The target was the energy transducer TonB from Erythrobacter sp. EC-HK427, possibly a single domain of it, with the sequence: MASPLDTQSLATRIIGSYPSQAMRAGQEGTVGVQVTISTTGSVTRCVVTSSSGYPILDAAACDVMERHAVFAPARNRAGDPVEGLFSTSVTYALD
The starting binder was a nanobody, numbered sequentially along the chain shown: EVQLVESGGGLVQPGGSLRLSCAASGVTFSTYYVGWFRQAPGKGREFVATHRRGRYGDRTNYADSVKGRFTISRDNAGNSVYLQMNSLRAEDTAVYYCLFTELTGGRATLTNPYWGQGTQVTVSS

Computed backbone of the complex, before any changes:
Amino acid sequence: MASPLDTQSLATRIIGSYPSQAMRAGQEGTVGVQVTISTTGSVTRCVVTSSSGYPILDAAACDVMERHAVFAPARNRAGDPVEGLFSTSVTYALD
Amino acid sequence: EVQLVESGGGLVQPGGSLRLSCAASGVTFSTYYVGWFRQAPGKGREFVATHRRGRYGDRTNYADSVKGRFTISRDNAGNSVYLQMNSLRAEDTAVYYCLFTELTGGRATLTNPYWGQGTQVTVSS
Repeated sequence: MASPLDTQSLATRIIGSYPSQAMRAGQEGTVGVQVTISTTGSVTRCVVTSSSGYPILDAAACDVMERHAVFAPARNRAGDPVEGLFSTSVTYALD
Repeated sequence: EVQLVESGGGLVQPGGSLRLSCAASGVTFSTYYVGWFRQAPGKGREFVATHRRGRYGDRTNYADSVKGRFTISRDNAGNSVYLQMNSLRAEDTAVYYCLFTELTGGRATLTNPYWGQGTQVTVSS
């Protein structure tokens, strides 16, 4: 199973991903996403599995995961890295 | 452990009303973000209504397709959330899910929301 690395750095990037237009418009929500993780631990695909109701927030969540998330790759029984999936959510809330 | 149980779904005629309930157990009340999402066959799960307690008051939000017809509410203890659905239409047919997630600070965070099992709403003659 793929597992996230450097979660403190990712947390900082997620804070910066809140789009300014969405903040000015008062838009909030939770975006459910599923990412595909390569054999080297990078994100190669992000899919929105649960929409926040705001396309700009949905896009921001996938973009930050694609650009900045790093994982320990999944491994088979022999210990070889294989492609994996990871599901998480990003919540955008003003306050 | 946190568990969410939805109830109140069923079959109703167009123009009718239903009230959905979501009871939570195993939570400690704090700044939970709560809401209702729905999933029609062959479609993705989509936002319907959300409610959160904020530092300066409660905030609610509704999908455009349900504004004026649906009302989200929450009991004062924060253990249950409700969705009053009026003037129901065929396009409201879906499985409805409640969601709870804890807000842990910051304007954007990774979260691990709790989802209920879903309750079916069918609007048909």
Every structure and every effect described here was computed by a structure prediction model; no binding was measured.

The first mutant carried R55I, in CDR2. R55 made a hydrogen bond to the target's D95 through its backbone, not its side chain. With R55I present, the binder's hold on the target was predicted to stay about the same, and the starting design was retained. I55 kept the backbone bond to D95, which probably explains why the loss of a charged side chain mattered so little.

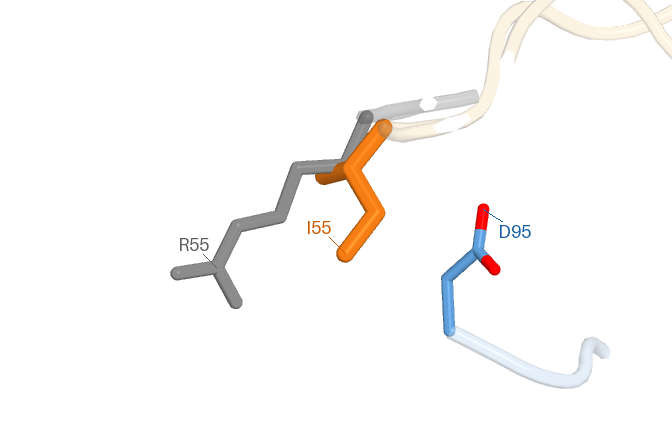
Close-up of R55I, with the old side chain in gray, the new one in orange and the target's D95 in blue. Dashes in these pictures mark polar contacts in a single prediction; the discussion ignores those that don't recur across predictions.

The second mutant carried R52Q, also in CDR2. R52 formed salt bridges with the target's E28 and D95 and hydrogen-bonded to the backbone of L94. For the R52Q mutant, the predicted affinity change was a large loss, and the edit was dropped. The model no longer settled on a trustworthy binding pose, so no new contacts could be read. Glutamine is polar but uncharged, and the loss of the salt bridges is the likely reason.

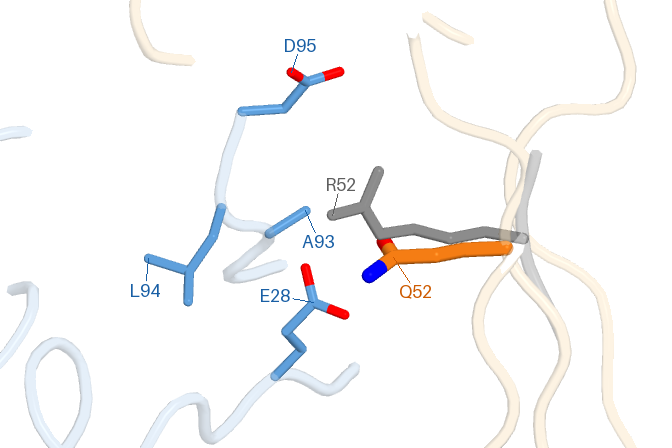
Close-up of R52Q, laid onto the earlier design's pose, with the target's E28, A93, L94 and D95.

The next mutant combined Y33L/R52Y/L103I. Y33, in CDR1, packed against the target's G29; R52 held its salt bridges to E28 and D95; and L103, in CDR3, rested on T91 and A93. Once these three edits were made, the binder was predicted to grip the target far more loosely than the best design so far, which therefore stood. Again no reliable pose emerged. Tyrosine cannot replace arginine's positive charge, which may account for much of the loss, although the edits were not separated.

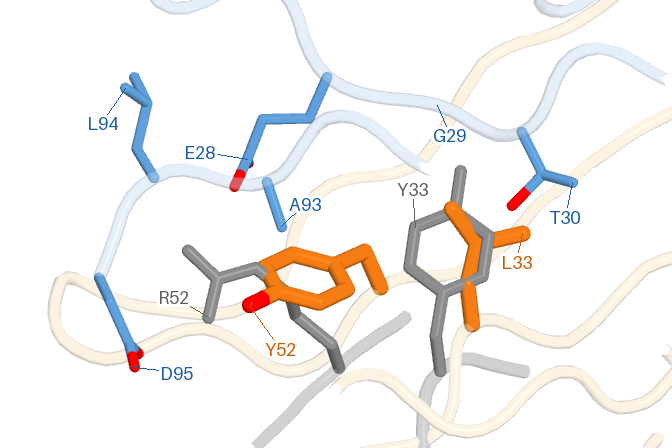
Close-up of R52Y and Y33L, with the target's E28, G29, T30, A93, L94 and D95.

R52Q then returned in the double mutant R52Q/R55S. The residues replaced were the arginine paired with E28 and D95 and its CDR2 neighbor, whose backbone bonded to D95. As for R52Q/R55S, the binder ended up with much worse predicted binding, and neither edit was kept. The pose was once more unreliable. Since R52Q alone had been predicted to do similar harm, the missing charge at position 52 could explain the result without any contribution from R55S.

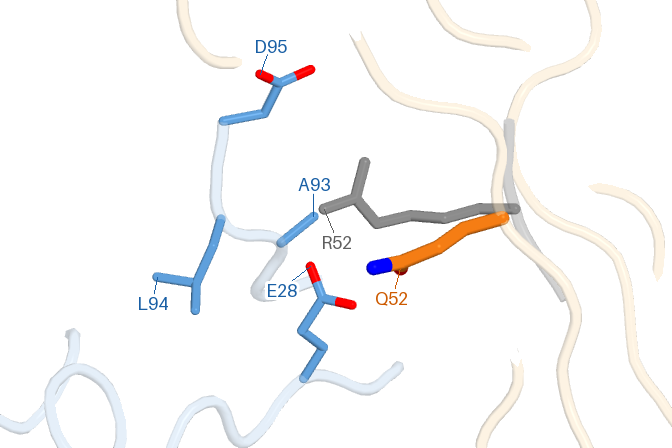
Close-up of R52Q, laid onto the earlier design's pose, with the target's E28, A93, L94 and D95.

The fifth mutant carried T109A, in CDR3. T109 was joined to the target's T91 by a hydrogen bond between the two backbones. The T109A change seemed, by prediction, to help, and the mutant became the best design so far. A109 kept the same backbone bond, as expected of an edit confined to the side chain. The listed contacts did not show where the gain came from.

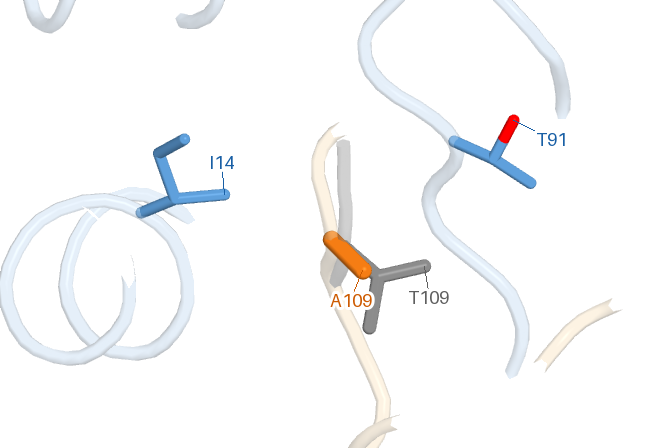
Close-up of T109A, with the target's I14 and T91.

On that background, T101V was made in CDR3. T101 sat at the edge of the interface, with only slight contact to the target's T30 and T91. Carrying T101V, the binder was predicted to be probably no different from the best design so far, which was left unchanged. V101 made the same slight contacts. Valine is close to threonine in size, so a small effect was unsurprising.

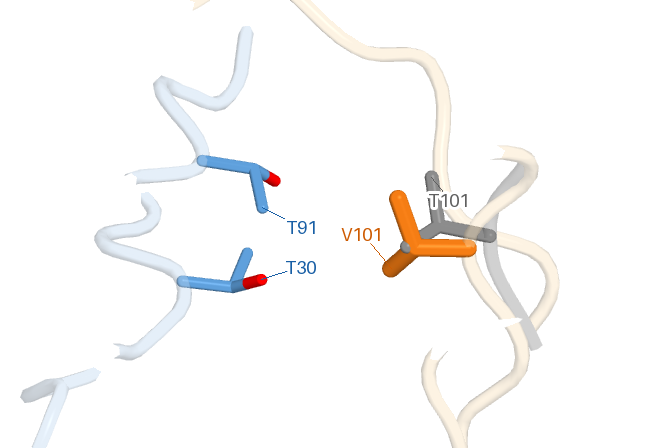
Close-up of T101V, with the target's T30 and T91.

The following mutant paired G54S/G106Q. G54, in CDR2, came only marginally near the target's D95, and G106, in CDR3, had no lasting contact. With G54S/G106Q present, the binder's hold on the target was predicted to tighten, and both edits were carried forward. Q106 now packed against I15, while S54 made no stable contact. The longer glutamine side chain probably supplied the new contact, but the two edits were never tested apart.

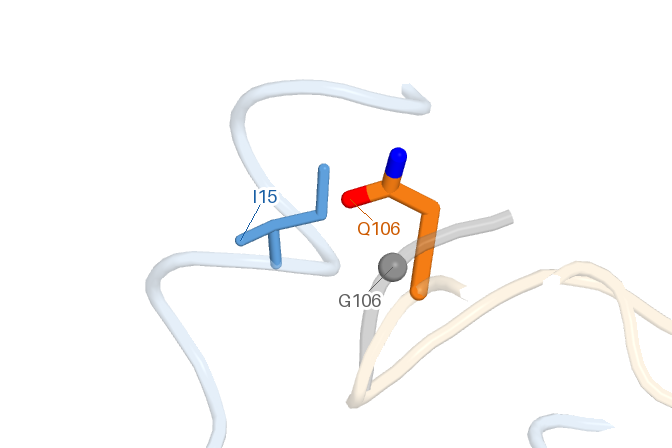
Close-up of G106Q, with the target's I15.

T111I came next, in CDR3. T111 shared a backbone-to-backbone hydrogen bond with the target's S89, and also hydrogen-bonded to T91 and packed against it. For the T111I mutant, the predicted affinity change was a large loss, and the edit was rejected. I111 kept the backbone bond to S89 but lost both contacts with T91. New contacts from R107 to M23 and from N112 to T88 did not compensate. Isoleucine's greasy side chain cannot hydrogen-bond, and the broken link to T91 is the likely cause.

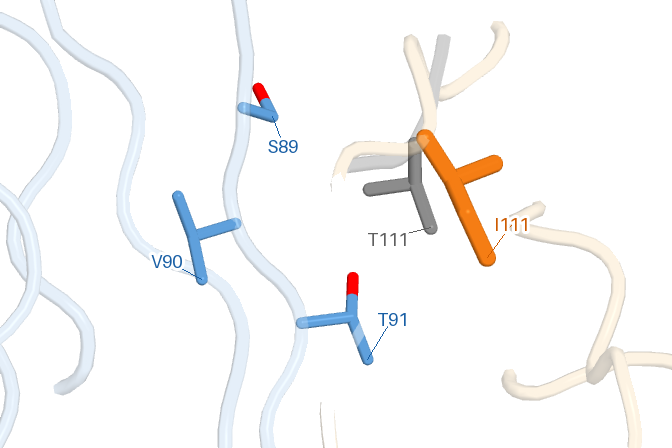
Close-up of T111I, with the target's S89, V90 and T91.

The ninth mutant carried T31N, in CDR1, where T31 had no stable contact with the target. Once T31N was made, the binder was predicted to grip the target about as tightly as the best design so far, so that design stood. N31 made no stable contact either, although R107 now packed against M23. One polar residue had replaced another away from the contacts, which fits the small effect.

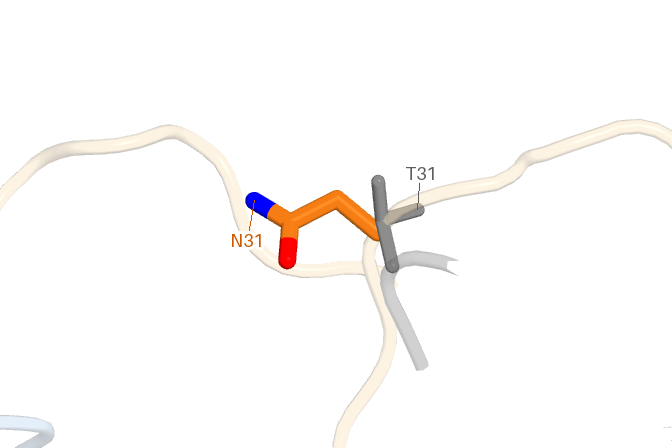
Close-up of T31N, with no target residue close enough to be drawn.

Three neighboring CDR3 residues were changed in A108G/A109S/L110F. A108 packed against the target's I14 and Y92, A109 held the backbone bond to T91, and L110 packed against I14. As for this triple mutant, the binder ended up with far worse predicted binding, and all three edits were dropped. F110 touched more of the target, including P4, T7, L10 and M65, but G108 made only faint contacts and T111 lost its hold on T91. Glycine offers almost no side chain to pack, which may have contributed; the edits were not separated.

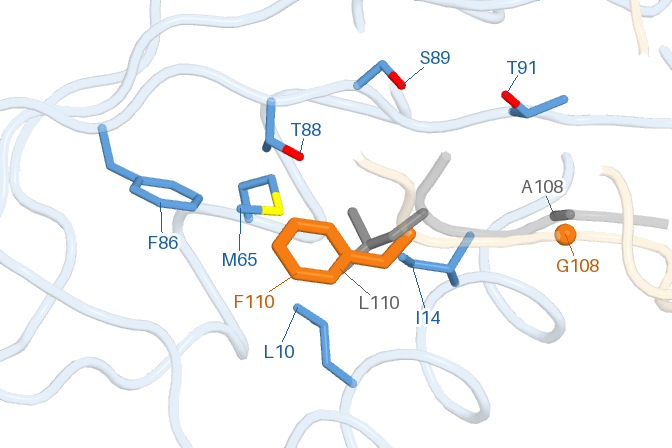
Close-up of L110F and A108G, with the target's L10, I14, M65, F86, T88, S89 and T91.

The next mutant was Y33A/R52F/T111G. Y33 packed against the target's G29; R52 formed a salt bridge with E28, packed against E28 and A93 and bonded to the backbone of L94; and T111 bonded to S89 and T91. The Y33A/R52F/T111G change seemed, by prediction, to hurt badly, and none of it was kept. The pose shifted, and the framework residues R45 and F47 lost their backbone bonds to S51. F52 still packed against E28, but phenylalanine carries no charge to pair with it, a likely part of the loss.

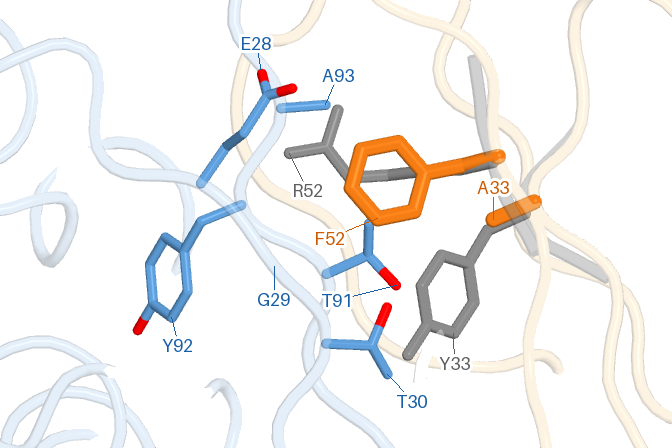
Close-up of R52F and Y33A, with the old binder laid onto the new pose and the target's E28, G29, T30, T91, Y92 and A93.

Y33F/L103I/Q106R followed. Y33 packed against the target's G29, L103 against A93 and Q106 against I15. Carrying these edits, the binder was predicted to be probably weaker than the best design so far, which was retained. F33 touched E28 as well as G29, and R106 still packed against I15, but I103 had no lasting contact. The lost contact at position 103 may have contributed, though no edit was isolated.

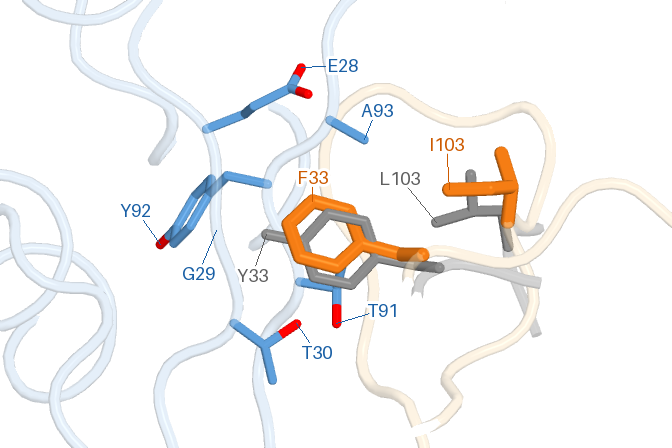
Close-up of Y33F and L103I, with the target's E28, G29, T30, T91, Y92 and A93.

The double mutant Y33F/T111N altered the tyrosine on G29 and the threonine that bonded to S89 and T91. With Y33F/T111N present, the binder's hold on the target was predicted to loosen greatly, and both edits were dropped. N111 kept the hydrogen bonds to S89 and T91 but no longer packed against T91, and R52 lost its contact with A93. Hydrogen bonding at position 111 was evidently not enough here; the lost packing, shared with T111I, may matter too.

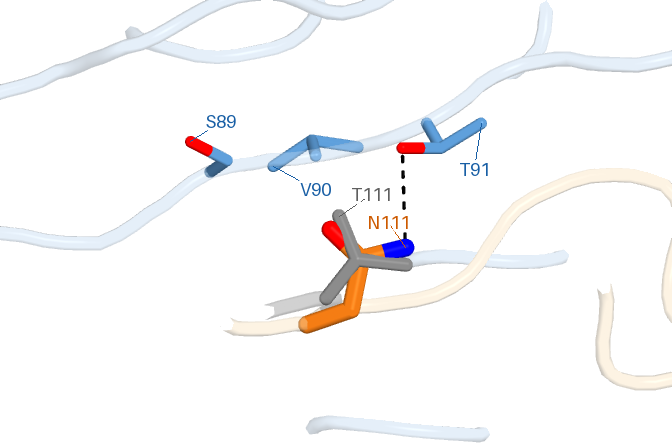
Close-up of T111N, with the target's S89, V90 and T91.

Y33A was then tested alone, removing the side chain that packed against the target's G29. For the Y33A mutant, the predicted affinity change was close to nil, and the best design so far stood. A33 made no stable contact, while R52 gained a salt bridge with D95 and T101 packed against T91. These gains may have offset the lost aromatic contact.

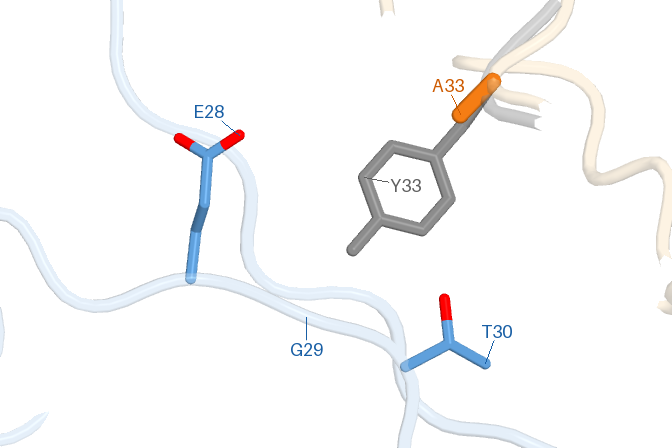
Close-up of Y33A, with the target's E28, G29 and T30.

The next mutant combined F29L/Y33I/T101V. F29, in CDR1, had no stable contact, Y33 packed against the target's G29, and T101 lay lightly against T30 and T91. Once these edits were made, the binder was predicted to grip the target more tightly than the best design so far, and it took that place. V101 now packed against T91 and L110 also reached L10, while I33 made only faint contacts and L29 none. The added nonpolar contact probably helped, but the gain belongs to the combination, since T101V alone had been neutral on an earlier background.

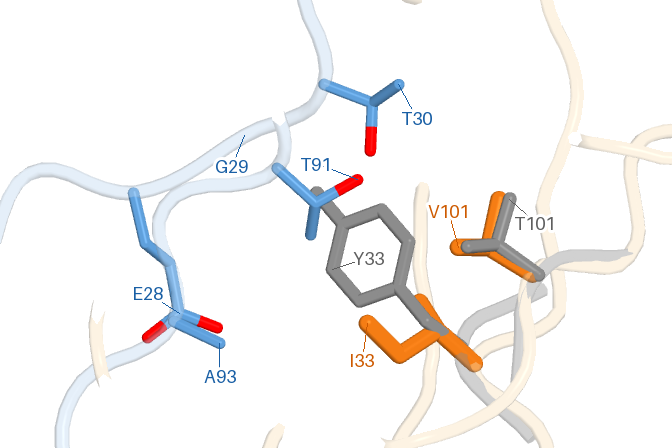
Close-up of Y33I and T101V, with the target's E28, G29, T30, T91 and A93.

R55Y/A109Y/P113Q was built on that design. R55 lay only loosely near the target's D95, A109 held its backbone bond to T91, and P113 packed against S89. As for this triple mutant, the binder ended up with far worse predicted binding, and the edits were discarded. Y109 kept the bond and packed against T91, and Q113 touched T30 and S89, but R45 and F47 lost their backbone bonds to S51. The much larger side chain at position 109 may have been poorly tolerated, though the edits were not separated.

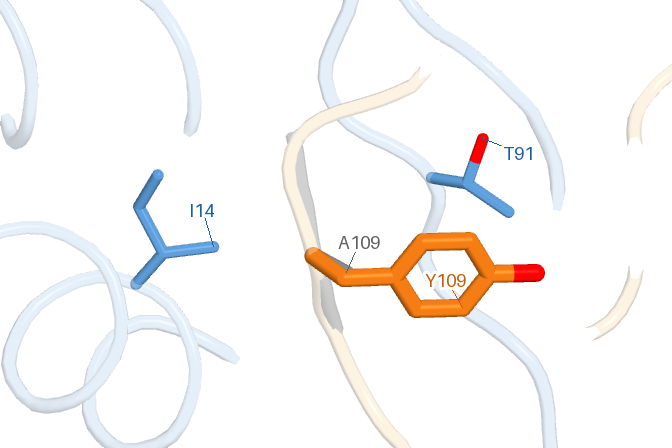
Close-up of A109Y, with the target's I14 and T91.

R59K, in CDR2, replaced an arginine that formed a salt bridge with the target's E28 and hydrogen-bonded to the backbone of G26. The R59K change seemed, by prediction, to do nothing, and the arginine was kept. K59 preserved both interactions and also packed against E28. Lysine carries the same positive charge, which probably explains the match.

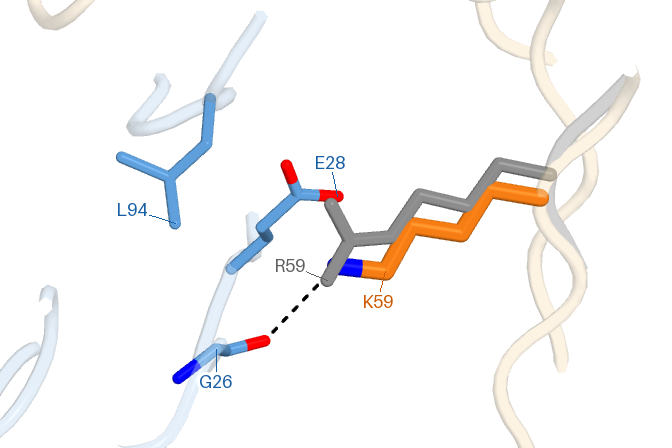
Close-up of R59K, with the target's G26, E28 and L94.

The best design overall was therefore the F29L/Y33I/T101V mutant, which also carried T109A and G54S/G106Q. It was predicted to bind far more strongly than the starting design, and its sequence was: EVQLVESGGGLVQPGGSLRLSCAASGVTLSTYIVGWFRQAPGKGREFVATHRRSRYGDRTNYADSVKGRFTISRDNAGNSVYLQMNSLRAEDTAVYYCLFVELTGQRAALTNPYWGQGTQVTVSS

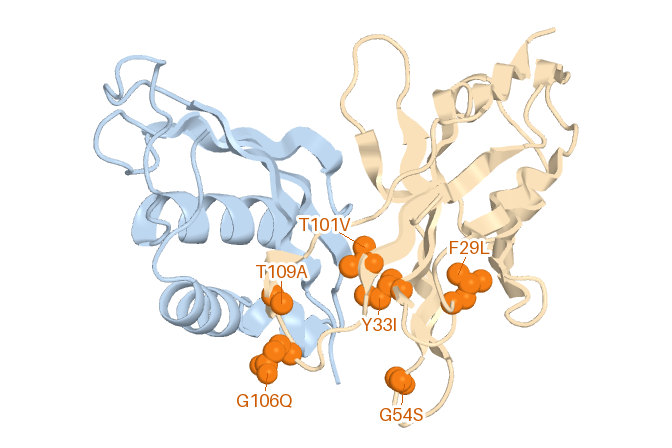
The whole final complex, with the target in pale blue, the binder in pale orange and the side chains that differ from the start as orange spheres.

Taken together, the predictions favor a binder that meets the acidic E28 of this target with positive charge. Position 52 should stay arginine: its replacement by glutamine alone was predicted to be very costly, and tyrosine and phenylalanine appeared only in failing combinations. Position 59 accepts arginine or lysine. Along the target's strand from S89 to Y92, position 111 favors threonine, which both bonds to and packs against T91; isoleucine alone was predicted to do serious harm, and asparagine and glycine fared badly in company. Position 109 favors a small alanine, while serine and tyrosine there were seen only in losing combinations. Nonpolar residues at 108 and 110 suit the target's I14, and extra bulk at 110 is not clearly useful. Glutamine at 106 and valine at 101 added contacts within improved combinations, so their separate worth remains uncertain. Position 33 does not need its tyrosine, and position 55 tolerated isoleucine. What the predictions advise against is removing the charge at 52, disturbing the threonine at 111, or making edits that cost R45 and F47 their backbone bonds to S51.